# Exploring a minibinder's interface with an aminoglycoside phosphotransferase domain

The target is an aminoglycoside phosphotransferase domain-containing protein from Actinomycetes, possibly just one domain of it. Its site combines helices, strands and loops, with leucines, aromatic rings and several arginines.

Target sequence: MNDQLFGELLAVAASVLPGEDMDGATLARGGSHEVVLLPGRAAVRVARSPTAAAALPRRTELLRRLAGLGLPFTVPVPLSDVTEVAGRTAVALSCAAWLERTAGWEPPAA

The starting binder has 81 residues and three helices: SKKLRRRLAELFDYYAWRIEQIIFGDDSESDEEVIRKAQELGESLLEATKRVVEEFRKNYGVSEEDLKMVKELFNEKNAAR

A model of the two together, with the target as the first chain:
């Protein structure tokens, strides 16, 4: 997407995480969301459609349940409520530190 | 071994990405189906890790220190996350 979209998403992220420094933020995509990454601190997921927005509260609660299952990998933890800002629905999640260590947020090559 | 550490880090990054796709990628799936997929993904990570370690054992050798590192990655004792 373009720089205008990124600026809008940064404003959403700043609203969801008031007081958080947006320096170093990058944009990634994850399924039904745009993702504002603050490496080592947070990831803010912003729904791309009304369907994704409607599902976000349920999926955020599911994430809390998954965190209790003892999975062999780290599951993100919600840092905010699901929030509606400027017509966009978003939630802040913890950002896994080891993702940061392995060259940022993107899938490994095959 | 630095190569093994890098390879495992790439594998774990891939699985971290996969879990987010499972949770947020298909809004129509039931919670129970998502939980089942997440547990299955965890089993798959264990199997994939065994294959990576076996590959390195055959091609480069694997030290006792490497094996301890692999176990530490899965135990998640007091490690962050």
């Amino acid at each position: 997407m373009n720089d205008q979209l990124f600026g809008e998403l940064l404003a959403v992220a700043a609203s969801v995480l008031p007081g958080e420094d947006m320096d170093g933020a990058t944009l990634a995509r994850g399924g039904s969301h745009e993702v504002v990454l603050l490496p080592g601190r947070a990831a803010v997921r912003v729904a791309r459609s009304p369907t994704a927005a409607a599902a976000l509260p349920r999926r955020t609660e599911l994430l809390r349940r998954l965190a209790g299952l003892g999975l062999p990998f780290t599951v993100p933890v919600p840092l905010s409520d699901v929030t509606e800002v400027a017509g966009r629905t978003a939630v802040a999640l913890s950002c896994a530190a080891w993702l940061e260590r392995t060259a940022g947020w993107e899938p490994p090559a095959a | 071994s630095k190569k093994l550490r890098r390879r495992l880090a790439e594998l774990f990054d891939y699985y971290a990405w996969r879990i987010e796709q499972i949770i947020f990628g298909d809004d129509s799936e039931s919670d129970e189906e998502v939980i089942r997929k997440a547990q299955e993904l965890g089993e798959s990570l264990l199997e994939a890790t065994k294959r990576v370690v076996e590959e390195f054992r055959k091609n480069y050798g694997v030290s006792e220190e490497d094996l301890k590192m692999v176990k530490e990655l899965f135990n998640e004792k007091n490690a962050a996350r």

Every structure and binding outcome here is computed, not measured in an assay. Each trial alters the parent, meaning the best design so far. Residues belong to the binder unless marked as the target's.

## Ala9His/Trp17Phe/Phe74Tyr

In helix 1, Ala9 grazes target Trp98 and Trp17 grazes target Trp105, while Phe74 in helix 3 rests on target Pro72. Is this variant a stronger binder?

No, it is predicted to bind about as well. His9 and Phe17 make only glancing contacts, and Tyr74 has no steady partner, suggesting that these positions contribute little here.

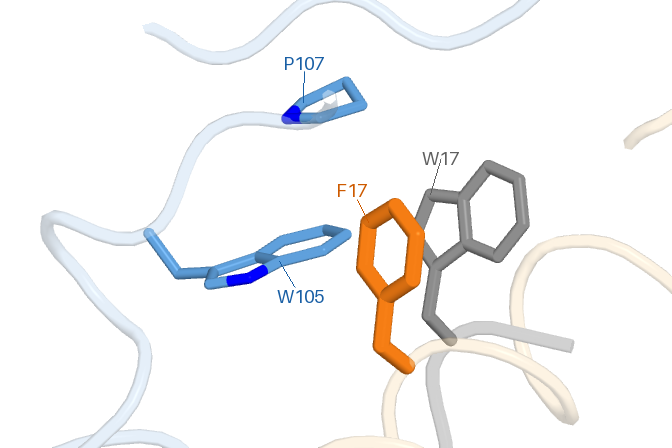
Trp17Phe, with the old side chain gray, the new one orange, and target Trp105 and Pro107 blue. Here and below, any dashes link polar atoms that lie close in one sampled model; a bond that most other predictions lack is treated as absent in the text.

## Ala9Lys/Glu10Asp/Leu73Gln

Ala9 skims target Trp98, its neighbor Glu10 has no steady contact, and Leu73 in helix 3 brushes target Pro72. Do these substitutions reduce binding?

No, predicted binding holds. In a shifted pose, Lys9 forms a salt bridge with target Glu100, and Gln73 hydrogen-bonds to target Trp98. These polar bonds may only repay the cost of shedding water.

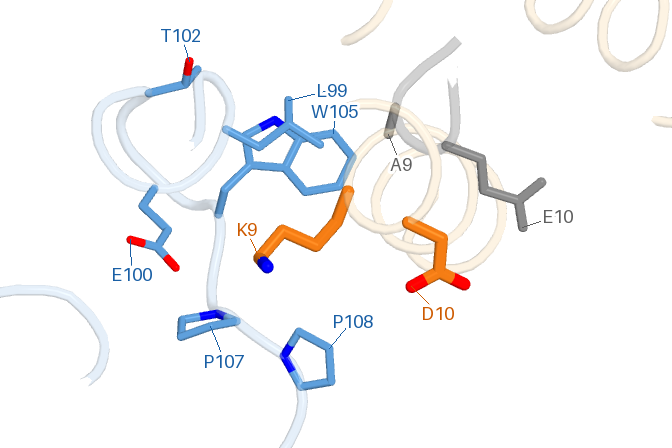
Ala9Lys/Glu10Asp near target Leu99, Glu100 and Pro108.

## Gly25Ala/Glu76Asp

Gly25 ends helix 1 without a steady partner, and Glu76 in helix 3 skims target Pro72, Phe73 and Thr74. If the parent acquires this pair, which way would binding move?

Probably nowhere; the prediction stays flat. Ala25 just reaches target Ser32, and Asp76 loses touch, apparently an exchange of minor contacts.

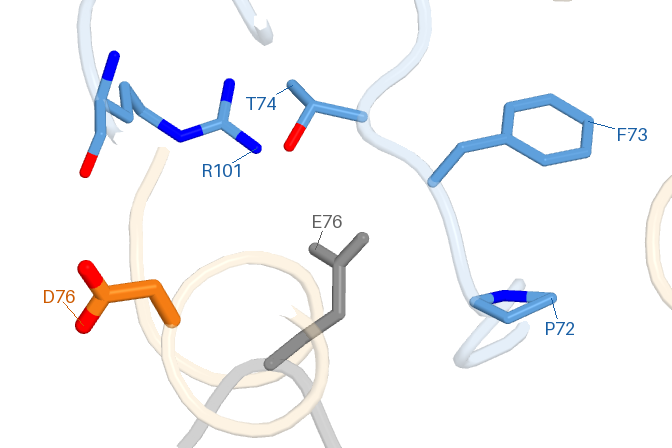
Glu76Asp beside target Pro72, Phe73 and Thr74.

## Asp13Asn/Trp17Tyr

Asp13 in helix 1 touches target Trp98 and hydrogen-bonds to target Thr102, while Trp17 grazes target Trp105. Should this variant count as a downgrade?

No, it is computed to be a lateral move. Asn13 keeps the hydrogen bond and meets target Leu99 and Trp105, while Tyr17 has no steady contact. The charge at position 13 seems dispensable in this pose.

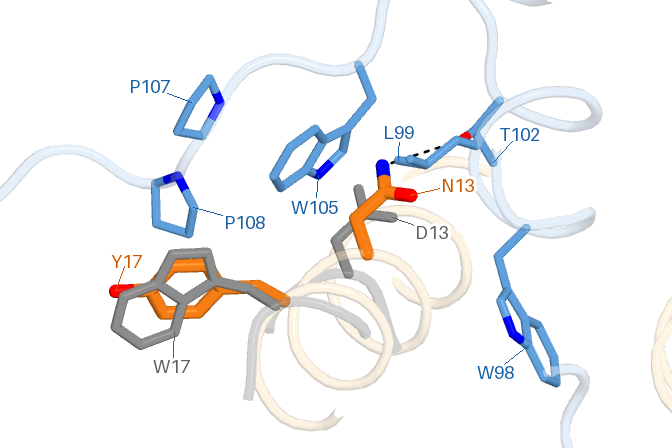
Asp13Asn/Trp17Tyr with target Trp98, Thr102 and Trp105.

## Leu45Tyr/Ala79Gly

Leu45 in helix 2 leans on target Phe73, and Ala79 in the tail has no lasting contact. Does this variant bind more strongly?

Yes, it is predicted to, and it becomes the parent. Tyr45 covers both Pro72 and Phe73 of the target, while Gly79 stays unengaged. Either the broader ring or a more flexible tail could be responsible.

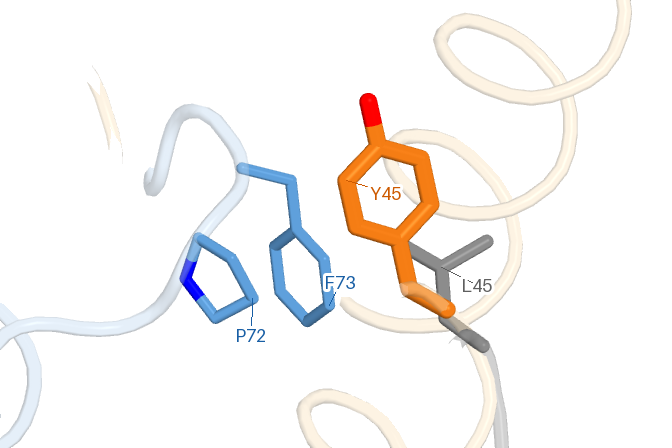
Leu45Tyr beside target Pro72 and Phe73.

## Glu10Leu/Trp17Lys/Ile35Leu

In this parent, Glu10 meets target Trp105, Trp17 lies against target Arg101 and Pro107, and Ile35 in helix 2 touches target Leu62. Do these substitutions reduce binding?

Yes, predicted binding falls. Leu35 adds contacts with target Arg65 and Leu66, but Leu10 disengages and Lys17 only brushes target Thr102. Losing the broad tryptophan surface may outweigh the gain.

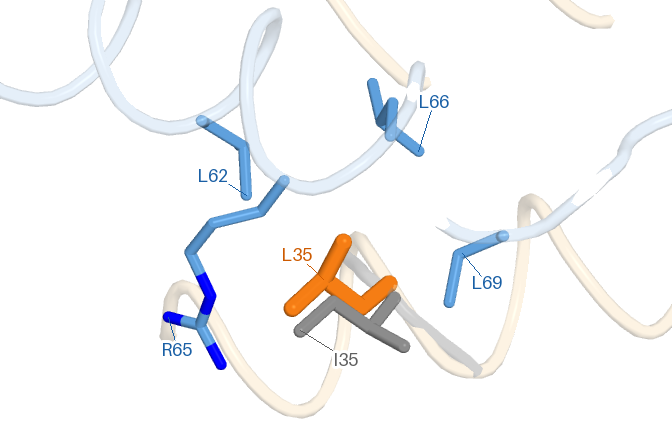
Ile35Leu among target Leu62, Arg65 and Leu66.

## Asp13Leu/Ala38Phe/Leu41Tyr

Asp13 touches target Trp105. In helix 2, Ala38 skims target Leu66, Leu71 and Phe73, and Leu41 rests on that same phenylalanine. Where would these substitutions send binding?

Downward, by prediction. Leu13 keeps its partner and Phe38 reaches target Leu66, Leu71 and Val75, but Tyr41 hardly meets the target. Ile19 and Ile23 also lose hydrophobic contacts, so the added bulk may prop the surfaces apart.

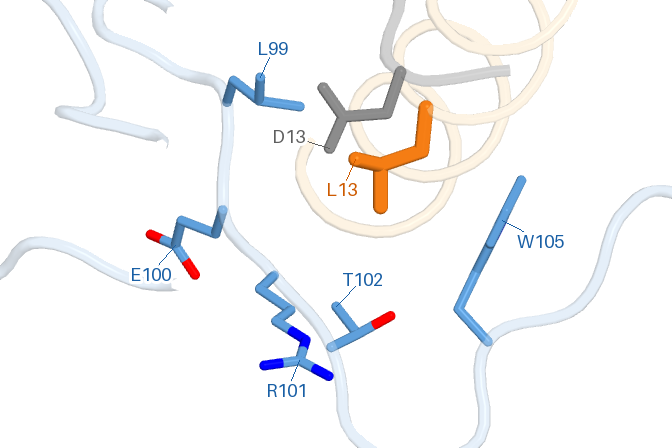
Asp13Leu near target Thr102 and Trp105, with the old binder overlaid on the new pose.

## Phe24Asp/Ser30Ala

Phe24 in helix 1 nestles among target His33, Arg45, Leu56, Arg59 and Leu93. Ser30, in the following loop, grazes target Arg59. Is this variant a downgrade?

Yes, a predicted downgrade. The pose shifts, Ala30 brushes target Arg58, and Asp24 pairs with target Arg59. That salt bridge probably cannot replace a ring filling a pocket.

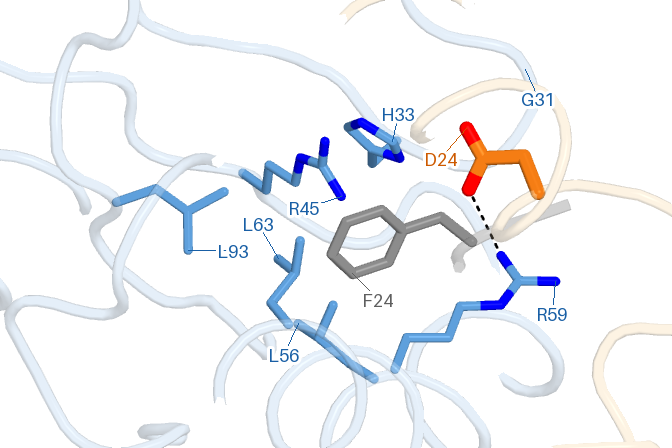
Phe24Asp among target His33, Arg45, Arg59 and Leu93.

## Glu29Val/Tyr45Leu/Glu55Tyr/Asn78Phe

Loop residue Glu29 has a backbone hydrogen bond with target Arg59, and Tyr45 covers target Pro72 and Phe73. Glu55 in helix 2 has no steady partner, while Asn78 in helix 3 grazes target Pro72. Is this variant a stronger binder?

Yes, it is modelled as stronger and becomes the parent, restoring the original Leu45. In a shifted pose, Phe78 sits against target Phe73 and Trp98, with backbone hydrogen bonds to target Thr74. Ala16 and Ile19 also gain contact with target Trp98. The other substituted residues make little or no contact, so the new aromatic anchor is a likely cause, though it is not tested alone.

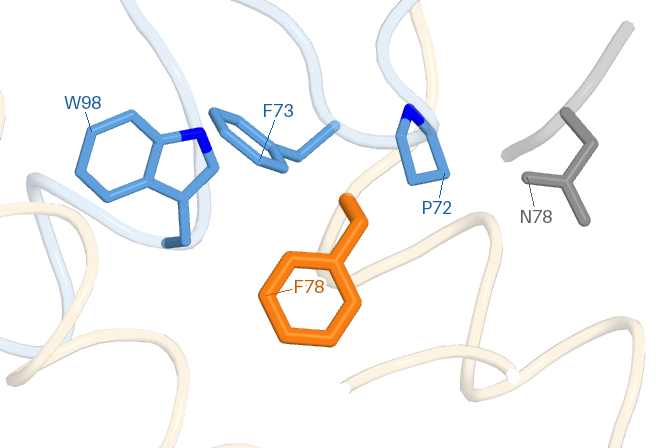
Asn78Phe near target Phe73 and Trp98, with the old binder overlaid on the new pose.

## Ala38Pro/Arg81Glu

Ala38 still skims its hydrophobic patch, and the terminal Arg81 rests against target Cys95. Does this pair reduce binding?

Yes, predicted binding drops sharply. Pro38 contacts target Leu66, Glu81 only brushes target Thr74, and Asp27 loses its hold on target Ala55 and Arg58. Proline cannot donate a backbone hydrogen bond and may distort helix 2, though the charge reversal could also matter.

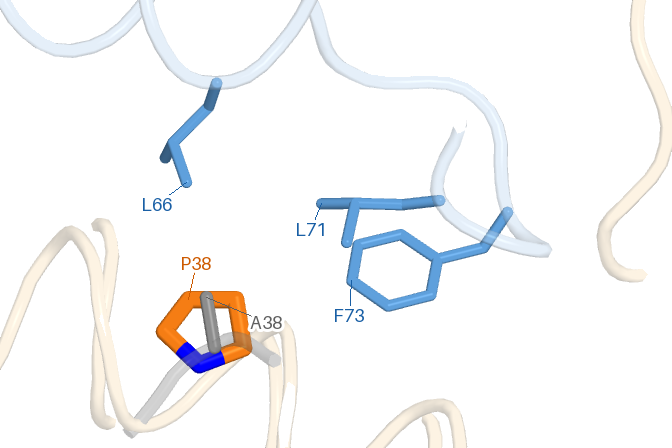
Ala38Pro facing target Leu66, Leu71 and Phe73.

## Glu20Leu/Phe24Leu/Gln39Glu/Phe78Tyr

Glu20 in helix 1 hydrogen-bonds to target Thr102, and Gln39 in helix 2 touches target Leu69. Phe24 fills its pocket, and Phe78 meets target Phe73 and Trp98. If all four change, which way would binding move?

Far downward, the prediction says. No reliable bound arrangement emerges, so there are no new contacts to explain it. Removing a hydrogen bond while altering both aromatic anchors may be too much.

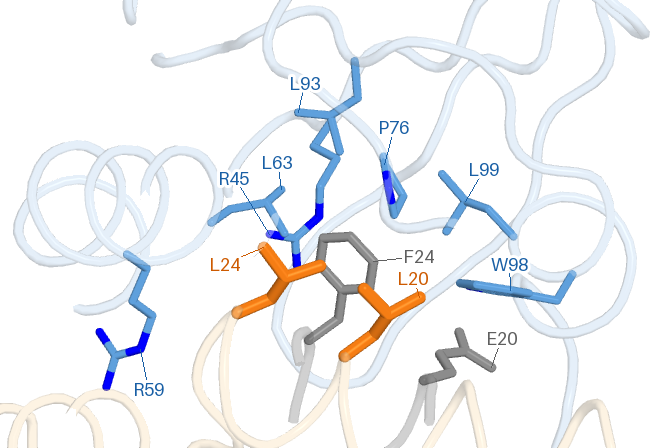
Glu20Leu/Phe24Leu with target Arg45, Leu63, Leu93 and Leu99.

## Ile23Phe/Ala38Ile/Gln39Tyr/Phe74Tyr

Ile23 in helix 1 lies against target Leu66 and Trp98, and Ala38 skims the same leucine. Gln39 meets target Leu69, and Phe74 grazes target Pro72. Should we consider this variant a downgrade?

Yes, a large predicted one, with the binder's placement left uncertain. Every substitution adds bulk, so crowding is a plausible cause.

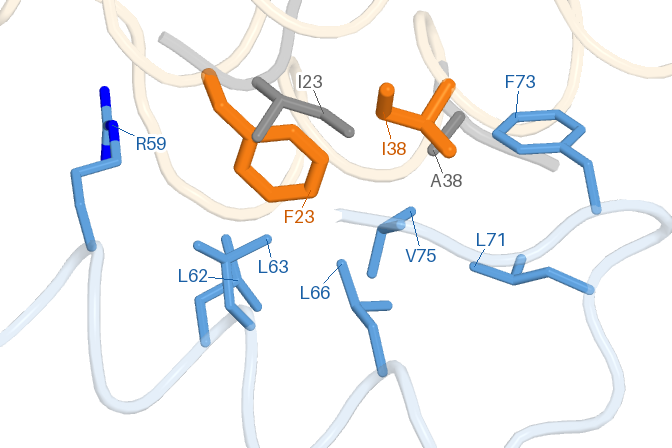
Ile23Phe/Ala38Ile near target Leu66, Leu71 and Phe73.

## Ile19Thr/Glu76Leu

Ile19 in helix 1 spans target Phe73 and Trp98, while Glu76 brushes target Ala97. Is this variant a stronger binder?

No, it is predicted to be far weaker. Thr19 retains only target Phe73, and Leu76 has no steady contact. The pose shifts, and Asp13 and Trp17 lose target Trp105. Threonine may be too small and polar to bridge the rings.

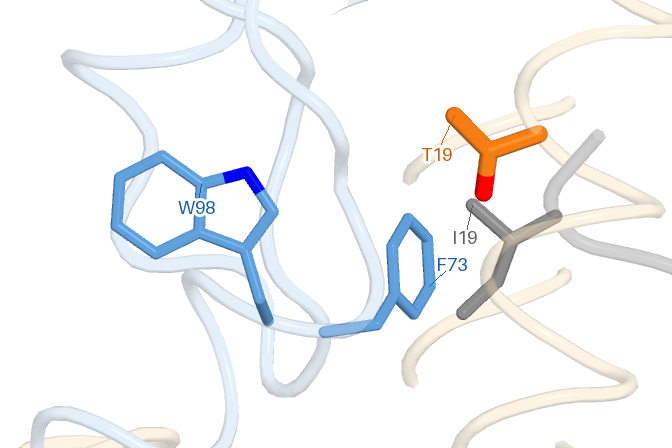
Ile19Thr beside target Phe73 and Trp98.

## Glu10Asn/Glu20Asn/Val62Ile

Glu20 touches target Leu99 and hydrogen-bonds to target Thr102. Glu10 and loop residue Val62 have no steady partners. Do these substitutions reduce binding?

No, they increase predicted binding, and the variant becomes the parent. Asn20 keeps the hydrogen bond, and both it and Phe24 now meet target Trp98. Asn10 and Ile62 remain unengaged. The shorter, neutral side chain at position 20 may allow a closer fit, though indirect effects from the others are possible.

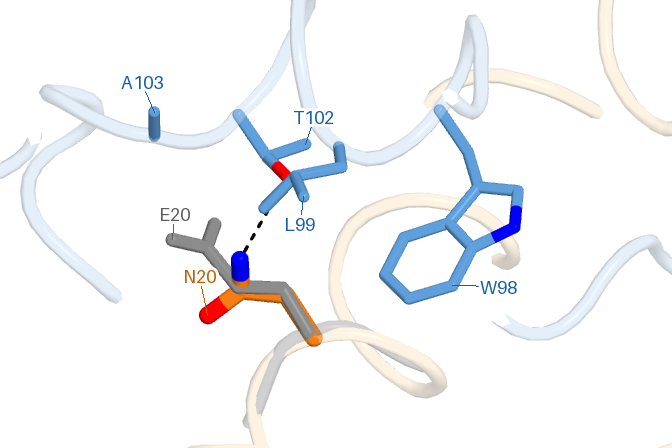
Glu20Asn near target Trp98, Leu99 and Thr102.

## Ile35Pro/Phe78Tyr

Ile35 rests on target Leu62 and Leu66, and Phe78 on target Phe73 and Trp98. Where would this pair take binding?

Steeply downward, by prediction. Both new residues keep those partners, but Asn20, Asp26 and Asp27 lose contacts. Proline may strain helix 2, or the tyrosine hydroxyl may be costly to bury.

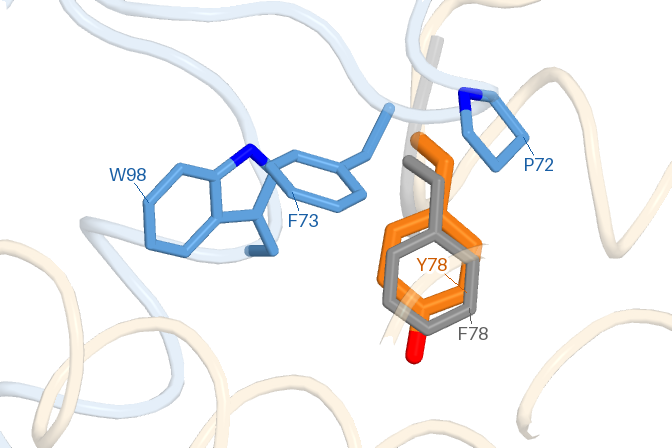
Phe78Tyr with target Pro72, Phe73 and Trp98.

## Asp13Trp/Ile19Tyr/Lys77Phe

Asp13 forms a salt bridge with target Arg101, and Ile19 spans target Phe73 and Trp98. Lys77 in helix 3 bonds backbone to backbone with target Trp98, its positive charge close to the arginine's. Is this variant a downgrade?

Yes, it is computed to be one. Trp13 and Phe77 both lie against target Arg101, which now pairs with Glu76. Tyr19 keeps both aromatic partners, but Phe78 loses target Trp98, perhaps crowded out by the larger rings.

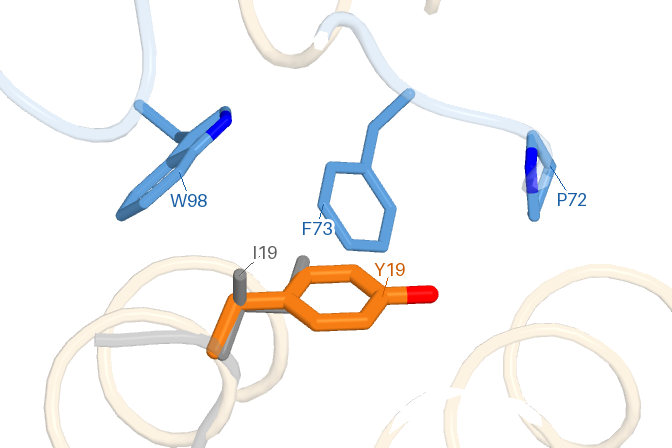
Ile19Tyr near target Pro72, Phe73 and Trp98.

## The resulting design

The best design carries Glu10Asn/Glu20Asn/Glu29Val/Glu55Tyr/Val62Ile/Asn78Phe/Ala79Gly. It is predicted to bind far better than the start, with a confidently modelled interface.

Its sequence: SKKLRRRLANLFDYYAWRINQIIFGDDSVSDEEVIRKAQELGESLLEATKRVVEYFRKNYGISEEDLKMVKELFNEKFGAR

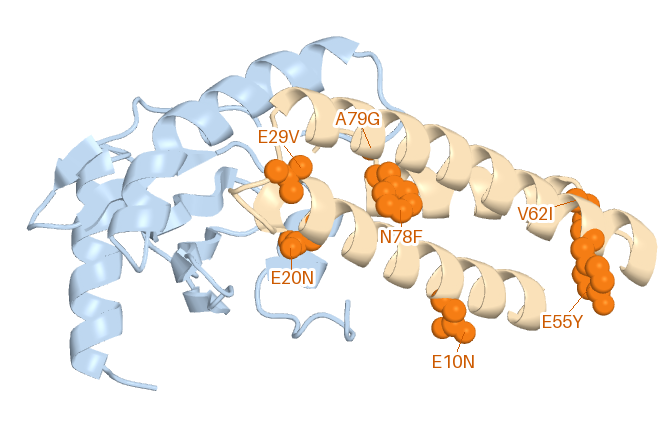
The final complex, with the target pale blue, the binder pale orange, and side chains that differ from the start as orange spheres.

## What this target wants

Because substitutions always come in groups, preferences at single positions are inferences. The predictions favor a hydrophobic center: Ile19 and Phe78 against target Phe73 and Trp98, Ile23 against target Leu66, and Phe24 in the pocket lined by target Leu63, Pro76 and Leu93. Ile35 extends that surface over target Leu62 and Leu66.

Around the center, they favor a short polar residue at position 20 bonding to target Thr102, and backbone hydrogen bonds from positions 77 to 80 to target Trp98 and Thr74. Acidic residues at 13, 27, 31 and 32 complement the target's arginines, although extra salt bridges do not guarantee a gain.

The predictions argue against proline in helix 2, added bulk at position 38, threonine or tyrosine at 19, tyrosine at 78, and giving up the ring at 24.